The target was a branched-chain amino acid ABC transporter substrate-binding protein from Bacillota.

Target sequence: MSIIETNKIDAMGISKDEEGLILMLADHLDWKNEPEHLTLLQDKINAYLGFIESNQHSDTYPNIVFEYYVIDVRFKYKATENCLKFFEAINTQLREFNIQVVKSED

Starting nanobody, numbered sequentially along the chain: EVQVVESGGGLVQPGGSLRLSCAASGFTINSGVRILGWYRQAPGNQHERVAIIFRSMGPQYPDSVKGRFTISRDNAKNTGYLQMNSLKSEDTAVYYCAALSGEGYIRLYWGQGTQVTVSS

Co-folded model of the target and the binder:
């Protein structure tokens, strides 16, 4: 697994209340191989956390100090029950650092 | 075995200062602590975040402690610090350190807590 230097984040923006940073993650995979899919998703979420902790967003938004961070995973295929449990476990821990992972389905 | 241990609590008068330490062990030096936070809990209340610090990004504080508390970290020692100045009776609580592992799995470790009492 390689570190994604310049392409870690599919898209990012400032929240409507202007206090949070929204990091968008496009997930186009179906759920035919759920264990592999969850592994890849965990790896991408870890890369997004690395982006946050290294302050890389300051290249785009200098002089803005964000109060919270949202990793918005946009699923092409509806998230499975195991994916939802995975997000709950992650969010229980990340909430303590004002970071949350949310899902969006199209 | 990963452990997080707080120290430095005690009894102090209003206006005084304390420095808390958070020692993390059981990590390899290269994987260290990804994110470090300090939290406090008074009896009967939910815990409150009082500081977080990322590996490279500057620290964050709620308004209740901003300007009085300073979080820092020594990555070589896997140790975090919370300098608490201008202490008030409202700061009385058990203070907890929380460390997020840098090993590629999202895992949070809490210490046992250290008591801080601000009283005349």
């Amino acid at each position: 697994m390689s570190i994604i230097e310049t392409n870690k984040i599919d898209a990012m923006g400032i929240s409507k209340d202007e206090e949070g940073l929204i990091l968008m993650l496009a997930d186009h995979l179906d759920w035919k191989n759920e264990p592999e899919h969850l592994t890849l998703l965990q790896d991408k979420i870890n890369a997004y956390l690395g982006f946050i902790e290294s302050n890389q967003h300051s290249d785009t938004y200098p002089n803005i100090v964000f109060e919270y961070y949202v990793i918005d995973v946009r699923f092409k295929y509806k998230a499975t029950e195991n994916c939802l449990k995975f997000f709950e476990a992650i969010n229980t821990q990340l909430r303590e650092f004002n970071i949350q992972v949310v899902k969006s389905e199209d | 075995e990963v452990q997080v241990v707080e120290s430095g609590g005690g009894l102090v008068q209003p206006g005084g200062s304390l420095r808390l330490s958070c020692a993390a062990s059981g990590f390899t030096i290269n994987s260290g602590v990804r994110i470090l936070g300090w939290y406090r809990q008074a009896p009967g209340n939910q815990h409150e975040r009082v500081a977080i610090i990322f590996r490279s990004m500057g620290p964050q504080y709620p308004d209740s402690v901003k300007g009085r508390f300073t979080i820092s970290r020594d990555n070589a020692k896997n140790t975090g610090y919370l300098q608490m100045n201008s202490l008030k009776s409202e700061d009385t609580a058990v203070y907890y350190c929380a460390a997020l592992s840098g090993e590629g799995y999202i895992r949070l470790y809490w210490g046992q807590g250290t008591q801080v009492t601000v009283s005349s």

All structures and binding effects here were computed, and only experiments could confirm them.

G104Y, in the binder's CDR3, was predicted to boost binding. Glycine had offered only a backbone hydrogen bond to target N46. Tyrosine kept it, added another to target Q42, rested against Q42 and hydrogen-bonded to target D43. A ring with a polar tip probably suited this polar stretch of helix. Binder I35 also gained contact with target E53, and the variant became the baseline.

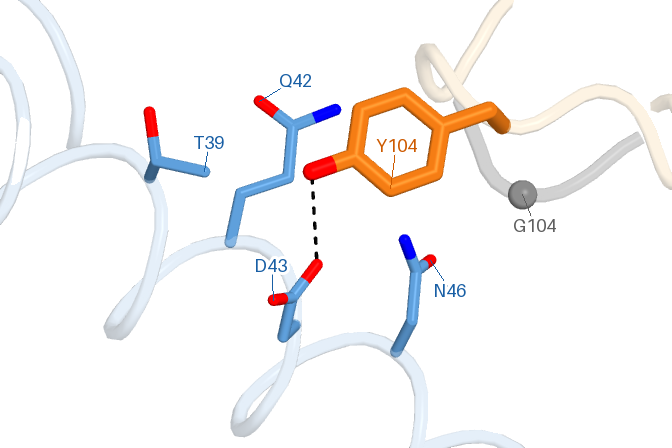
G104Y beside target T39, Q42, D43 and N46, with the old side chain gray, the new one orange and target residues blue. Only one of the repeated predictions is pictured each time, with dashes for its possible hydrogen bonds; some don't hold up in repeat predictions, and the text doesn't count them.

R55K+Y104P was predicted to diminish binding relative to that baseline. Binder R55, in CDR2, had only grazed target E53, whereas Y104 had engaged target Q42, D43 and N46. No reliable pose emerged. Losing the tyrosine's ring and hydroxyl seemed the likelier cause, though the replacements were not separated.

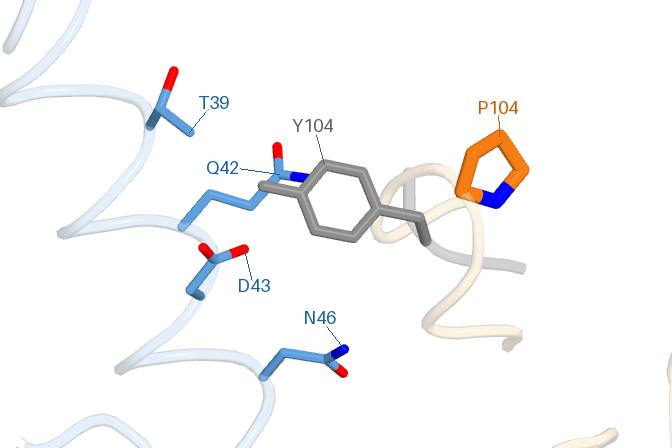
Y104P beside target T39, Q42, D43 and N46.

With A98F+Y104T, predicted binding diminished sharply. The complex could not be modelled with confidence. Threonine kept a hydroxyl but probably lacked tyrosine's reach toward target D43, while phenylalanine may have crowded target F97, which the small A98 at the base of CDR3 had just brushed.

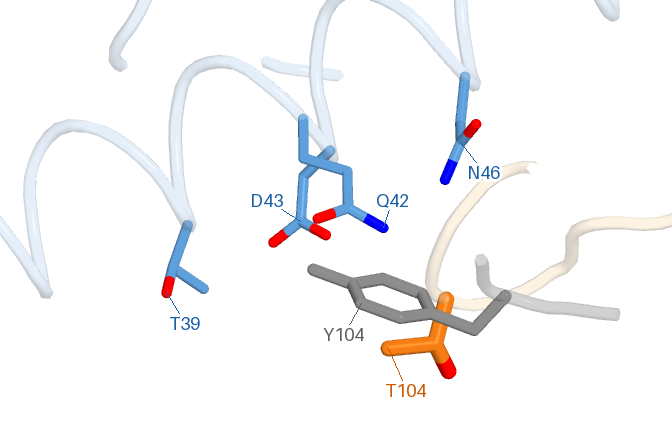
Y104T with target T39, Q42, D43 and N46.

R34T+I35V+Y105F+L108G was predicted to diminish binding greatly. In CDR1, R34 had formed a salt bridge with target E53, hydrogen-bonded to N46 and lain against L49, while I35 had met target E53 and F97. In CDR3, Y105 had skimmed target Q42, and L108 had contacted target Q93, E96 and F97. Without a dependable pose, losing arginine's charge and reach was only one plausible explanation.

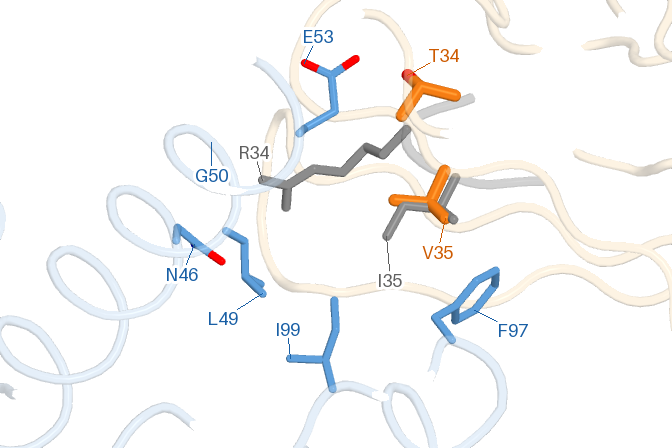
R34T+I35V among target N46, L49, G50, E53, F97 and I99.

R34M+I35F+F54S+Y105T strongly diminished predicted binding. The binder's placement was uncertain. Methionine could not retain the salt bridge to target E53, and serine removed the CDR2 ring that had leaned on that same glutamate. Extra bulk at binder position 35 may also have fitted poorly beside target F97.

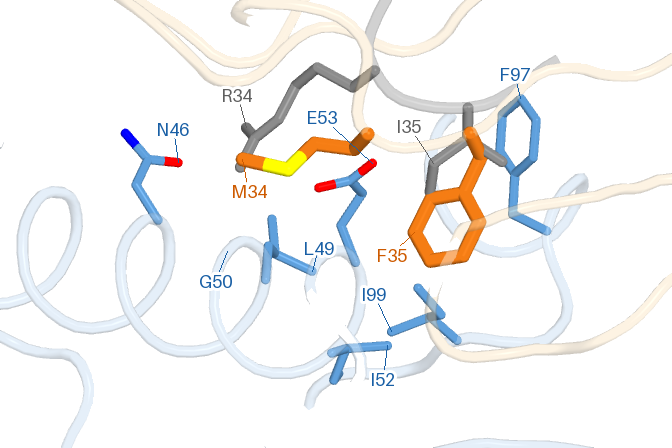
R34M+I35F among target N46, L49, G50, I52, E53, F97 and I99.

For S56L+Y105L, the prediction was much diminished binding. Binder S56 had sat against target S54 and shared a backbone-to-backbone hydrogen bond with target E53, while Y105 had been peripheral. Leucine might have been too large for that close approach by CDR2, but there was no trustworthy pose to check.

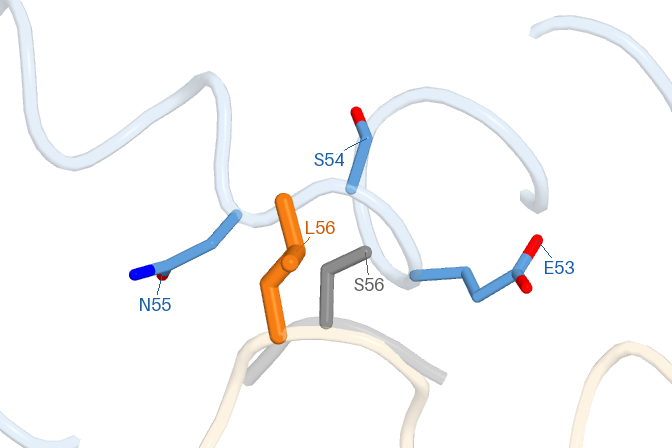
S56L next to target E53, S54 and N55.

Y105F+L108A was predicted to boost binding and became the baseline. Binder F105, like the tyrosine, hardly met target Q42. A108 kept the backbone hydrogen bond to target Q93 and contact with F97, but gave up leucine's packing against Q93 and E96. Elsewhere, binder H47, F54 and R55 gained packing against target E96, Y69 and E53, respectively, and binder I35 lost its contact with E53. The pair may have let the nanobody settle differently.

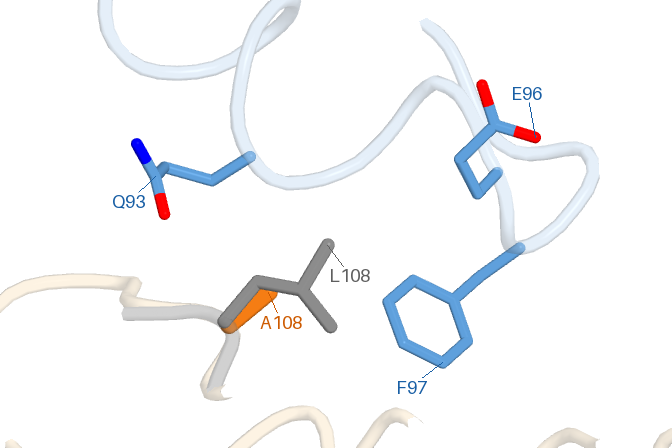
L108A beside target Q93, E96 and F97.

Against this baseline, I35V+S56G was predicted to diminish binding severely. Valine shortened a side chain that had touched target F97, and glycine removed the one beside target S54. Reduced packing and a looser CDR2 were possible causes, although no convincing complex was obtained.

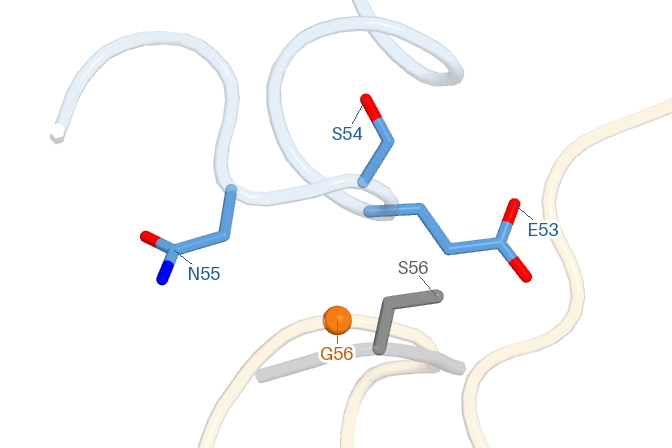
S56G next to target E53, S54 and N55.

Y104H diminished predicted binding. In the baseline, tyrosine had lain against target Q42 and D43, with hydrogen bonds to both and to T39 and N46. Histidine retained only the backbone bond to Q42. New packing by binder R34 on target L49 and by binder I106 on target N46 did not compensate, suggesting that tyrosine's length and hydroxyl mattered beyond simply having a ring.

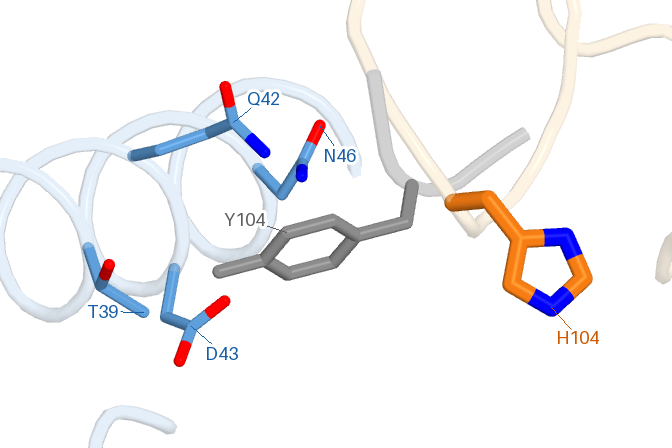
Y104H with target T39, Q42, D43 and N46.

T28S+S56G+M57G+R107I was expected to diminish binding. G56 preserved the backbone bond to target E53 but lost contact with S54, and G57 gave up methionine's packing against target N55 and H57. Binder position 28 still had no lasting contact, and 107 remained marginal at target Q93. Binder R34 gained contacts with target N46 and L49, but the stripped-down CDR2 may have cost more.

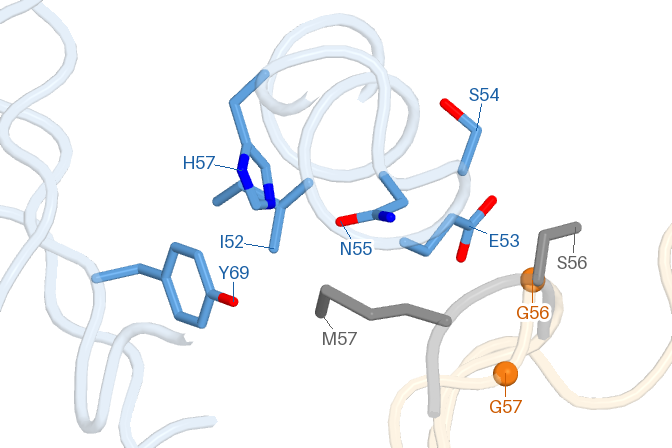
S56G+M57G near target I52, E53, S54, N55, H57 and Y69.

G37D, at the end of CDR1, was predicted to diminish binding greatly. Glycine had made only glancing contact with target F97, and the variant had no reliable pose. Aspartate probably put bulk and charge in a tight space beside that hydrophobic ring, with the acidic target E96 nearby.

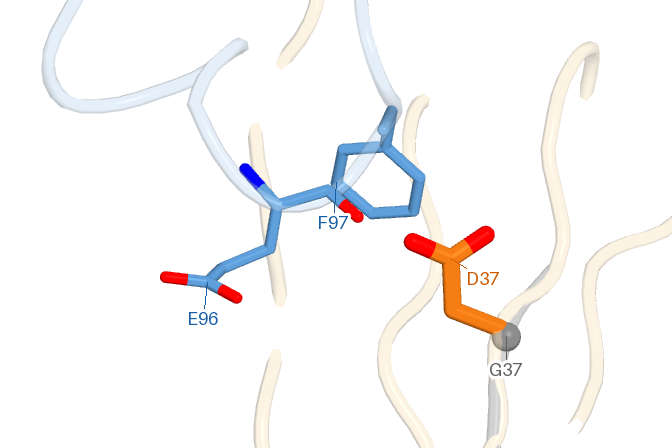
G37D laid onto the earlier design's pose, beside target E96 and F97.

Predicted binding diminished steeply with S56P. Serine's backbone had hydrogen-bonded to that of target E53. Proline lacks an amide hydrogen and restricts loop shape, so it may have disrupted this pairing, though the new geometry remained unresolved.

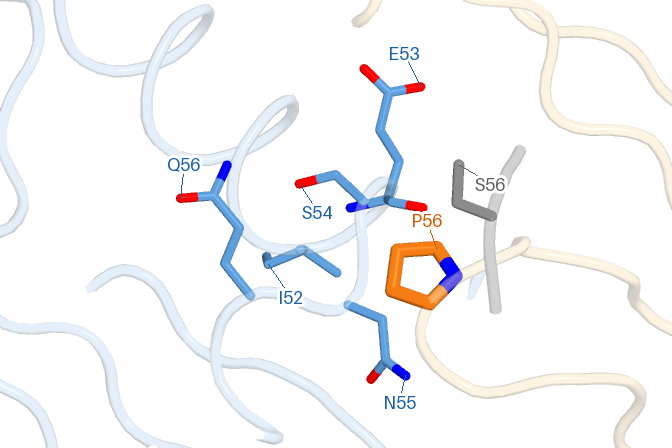
S56P laid onto the earlier design's pose, near target I52, E53, S54, N55 and Q56.

R55H+G102R was predicted to boost binding and was carried forward. H55 still rested on target E53 but lost the salt bridge that R55 had made in the baseline. In CDR3, R102 formed its own salt bridge to E53, where glycine had made no stable contact, and binder R34 gained packing against target L49. The positive charge may have been better placed at 102, but neither replacement was tested alone.

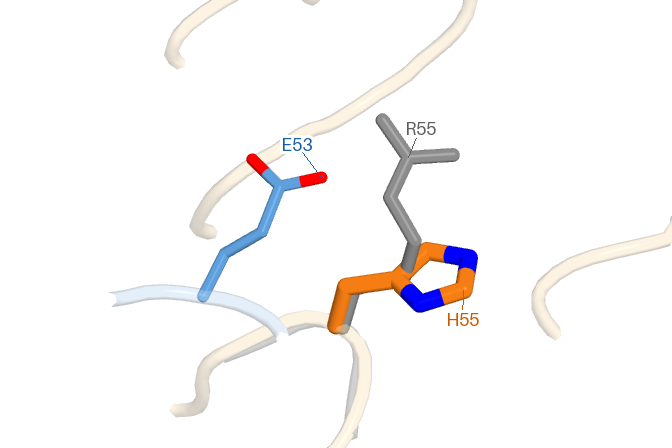
R55H beside target E53.

V33P+Q60T heavily diminished computed binding. Binder V33 had no persistent target contact, while Q60, in CDR2, had hydrogen-bonded to the backbone of target F66. The pose became uncertain. Proline may have distorted CDR1 next to R34, and the shorter threonine may have fallen short of F66.

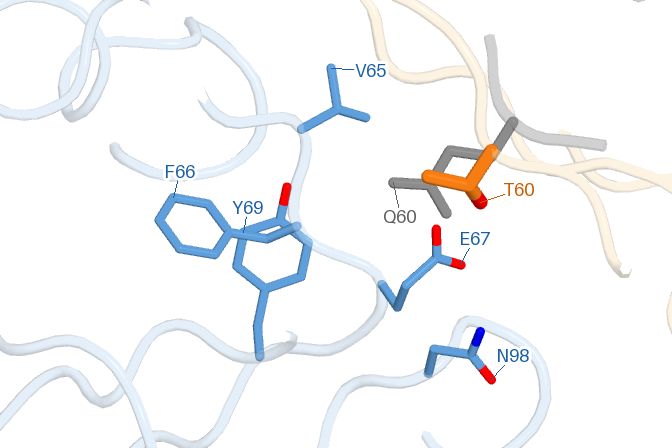
Q60T near target V65, F66, E67, Y69 and N98.

I35V+M57G+Q60T+R107T was predicted to boost binding, making it the baseline. V35 kept contact with target F97, and T107 stayed at the fringe of target Q93. G57 lost the packing against target N55 and H57, while T60 lost the bond to target F66 and only brushed V65, F66 and E67. Binder Y104 also lost its backbone bond to target Q42. These contacts did not explain the gain. Still, I35V, M57G and Q60T had each appeared in poorer variants, so a combination's result was no verdict on each member.

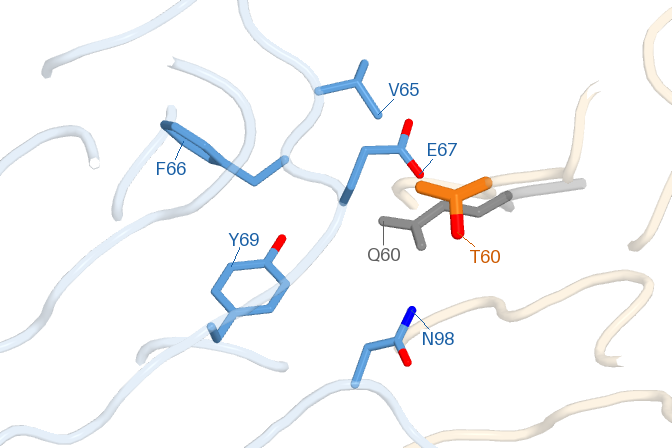
Q60T with target V65, F66, E67, Y69 and N98.

I106P left predicted binding about unchanged, and the baseline was kept. Isoleucine had covered a hydrophobic patch formed by target L49, I90 and L94; proline reached only L49 and I90. Binder F105 gained contacts with target F86 and A89, and Y104 regained its backbone bond to target Q42, perhaps offsetting the loss.

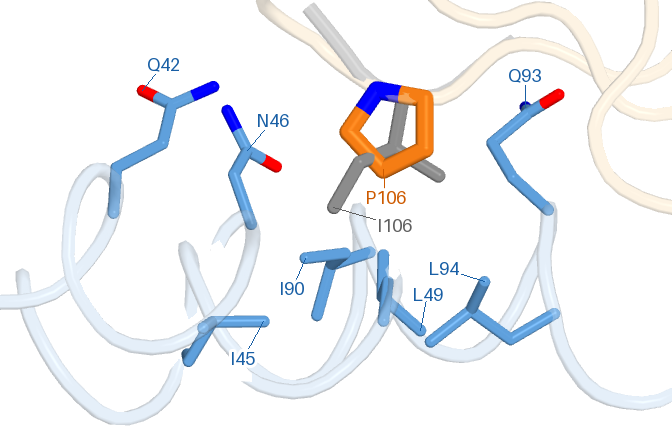
I106P among target Q42, I45, N46, L49, I90, Q93 and L94.

The best design overall carried I35V+R55H+M57G+Q60T+G102R+G104Y+Y105F+R107T+L108A. Together these replacements were predicted to boost binding greatly over the start, with a confidently modelled interface.

Final sequence: EVQVVESGGGLVQPGGSLRLSCAASGFTINSGVRVLGWYRQAPGNQHERVAIIFHSGGPTYPDSVKGRFTISRDNAKNTGYLQMNSLKSEDTAVYYCAALSREYFITAYWGQGTQVTVSS

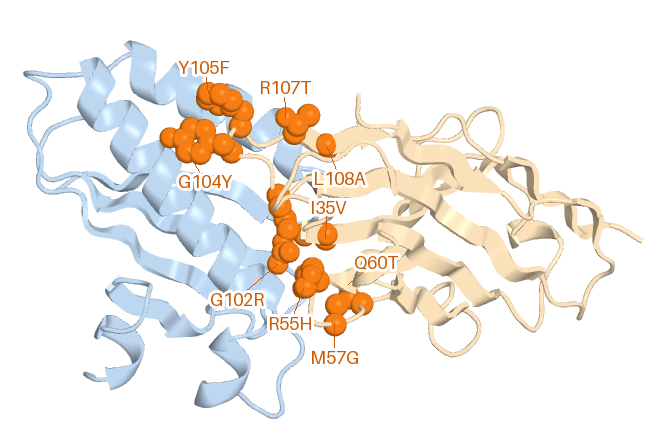
The whole final complex, with the target pale blue, the binder pale orange and side chains that differ from the start as orange spheres.

The predictions favored a binder that surrounded target E53, with arginines at binder positions 34 and 102 supplying salt bridges and the rings of F54 and H55 supplying packing. They also favored a small serine at 56, paired with the target backbone, and tyrosine at 104, reaching the polar helix face at target Q42, D43 and N46. That tyrosine was the only gain traced to a single replacement.

On the hydrophobic surface, the favored design enclosed target F97 with small or aliphatic side chains from binder V35, A98, I52, L100 and A108. Nonpolar isoleucine or proline at 106 covered target L49 and I90. In the binder's framework, Y39, H47 and W110 met target E96, and R49 hydrogen-bonded to target N98, though none of these was varied.

The predictions argued most directly against aspartate at binder position 37, proline at 56 and histidine at 104. Removing R34, enlarging A98, putting proline at 33 and making the other replacements tried at 56 or 104 also looked unfavorable, but that evidence came only from combinations.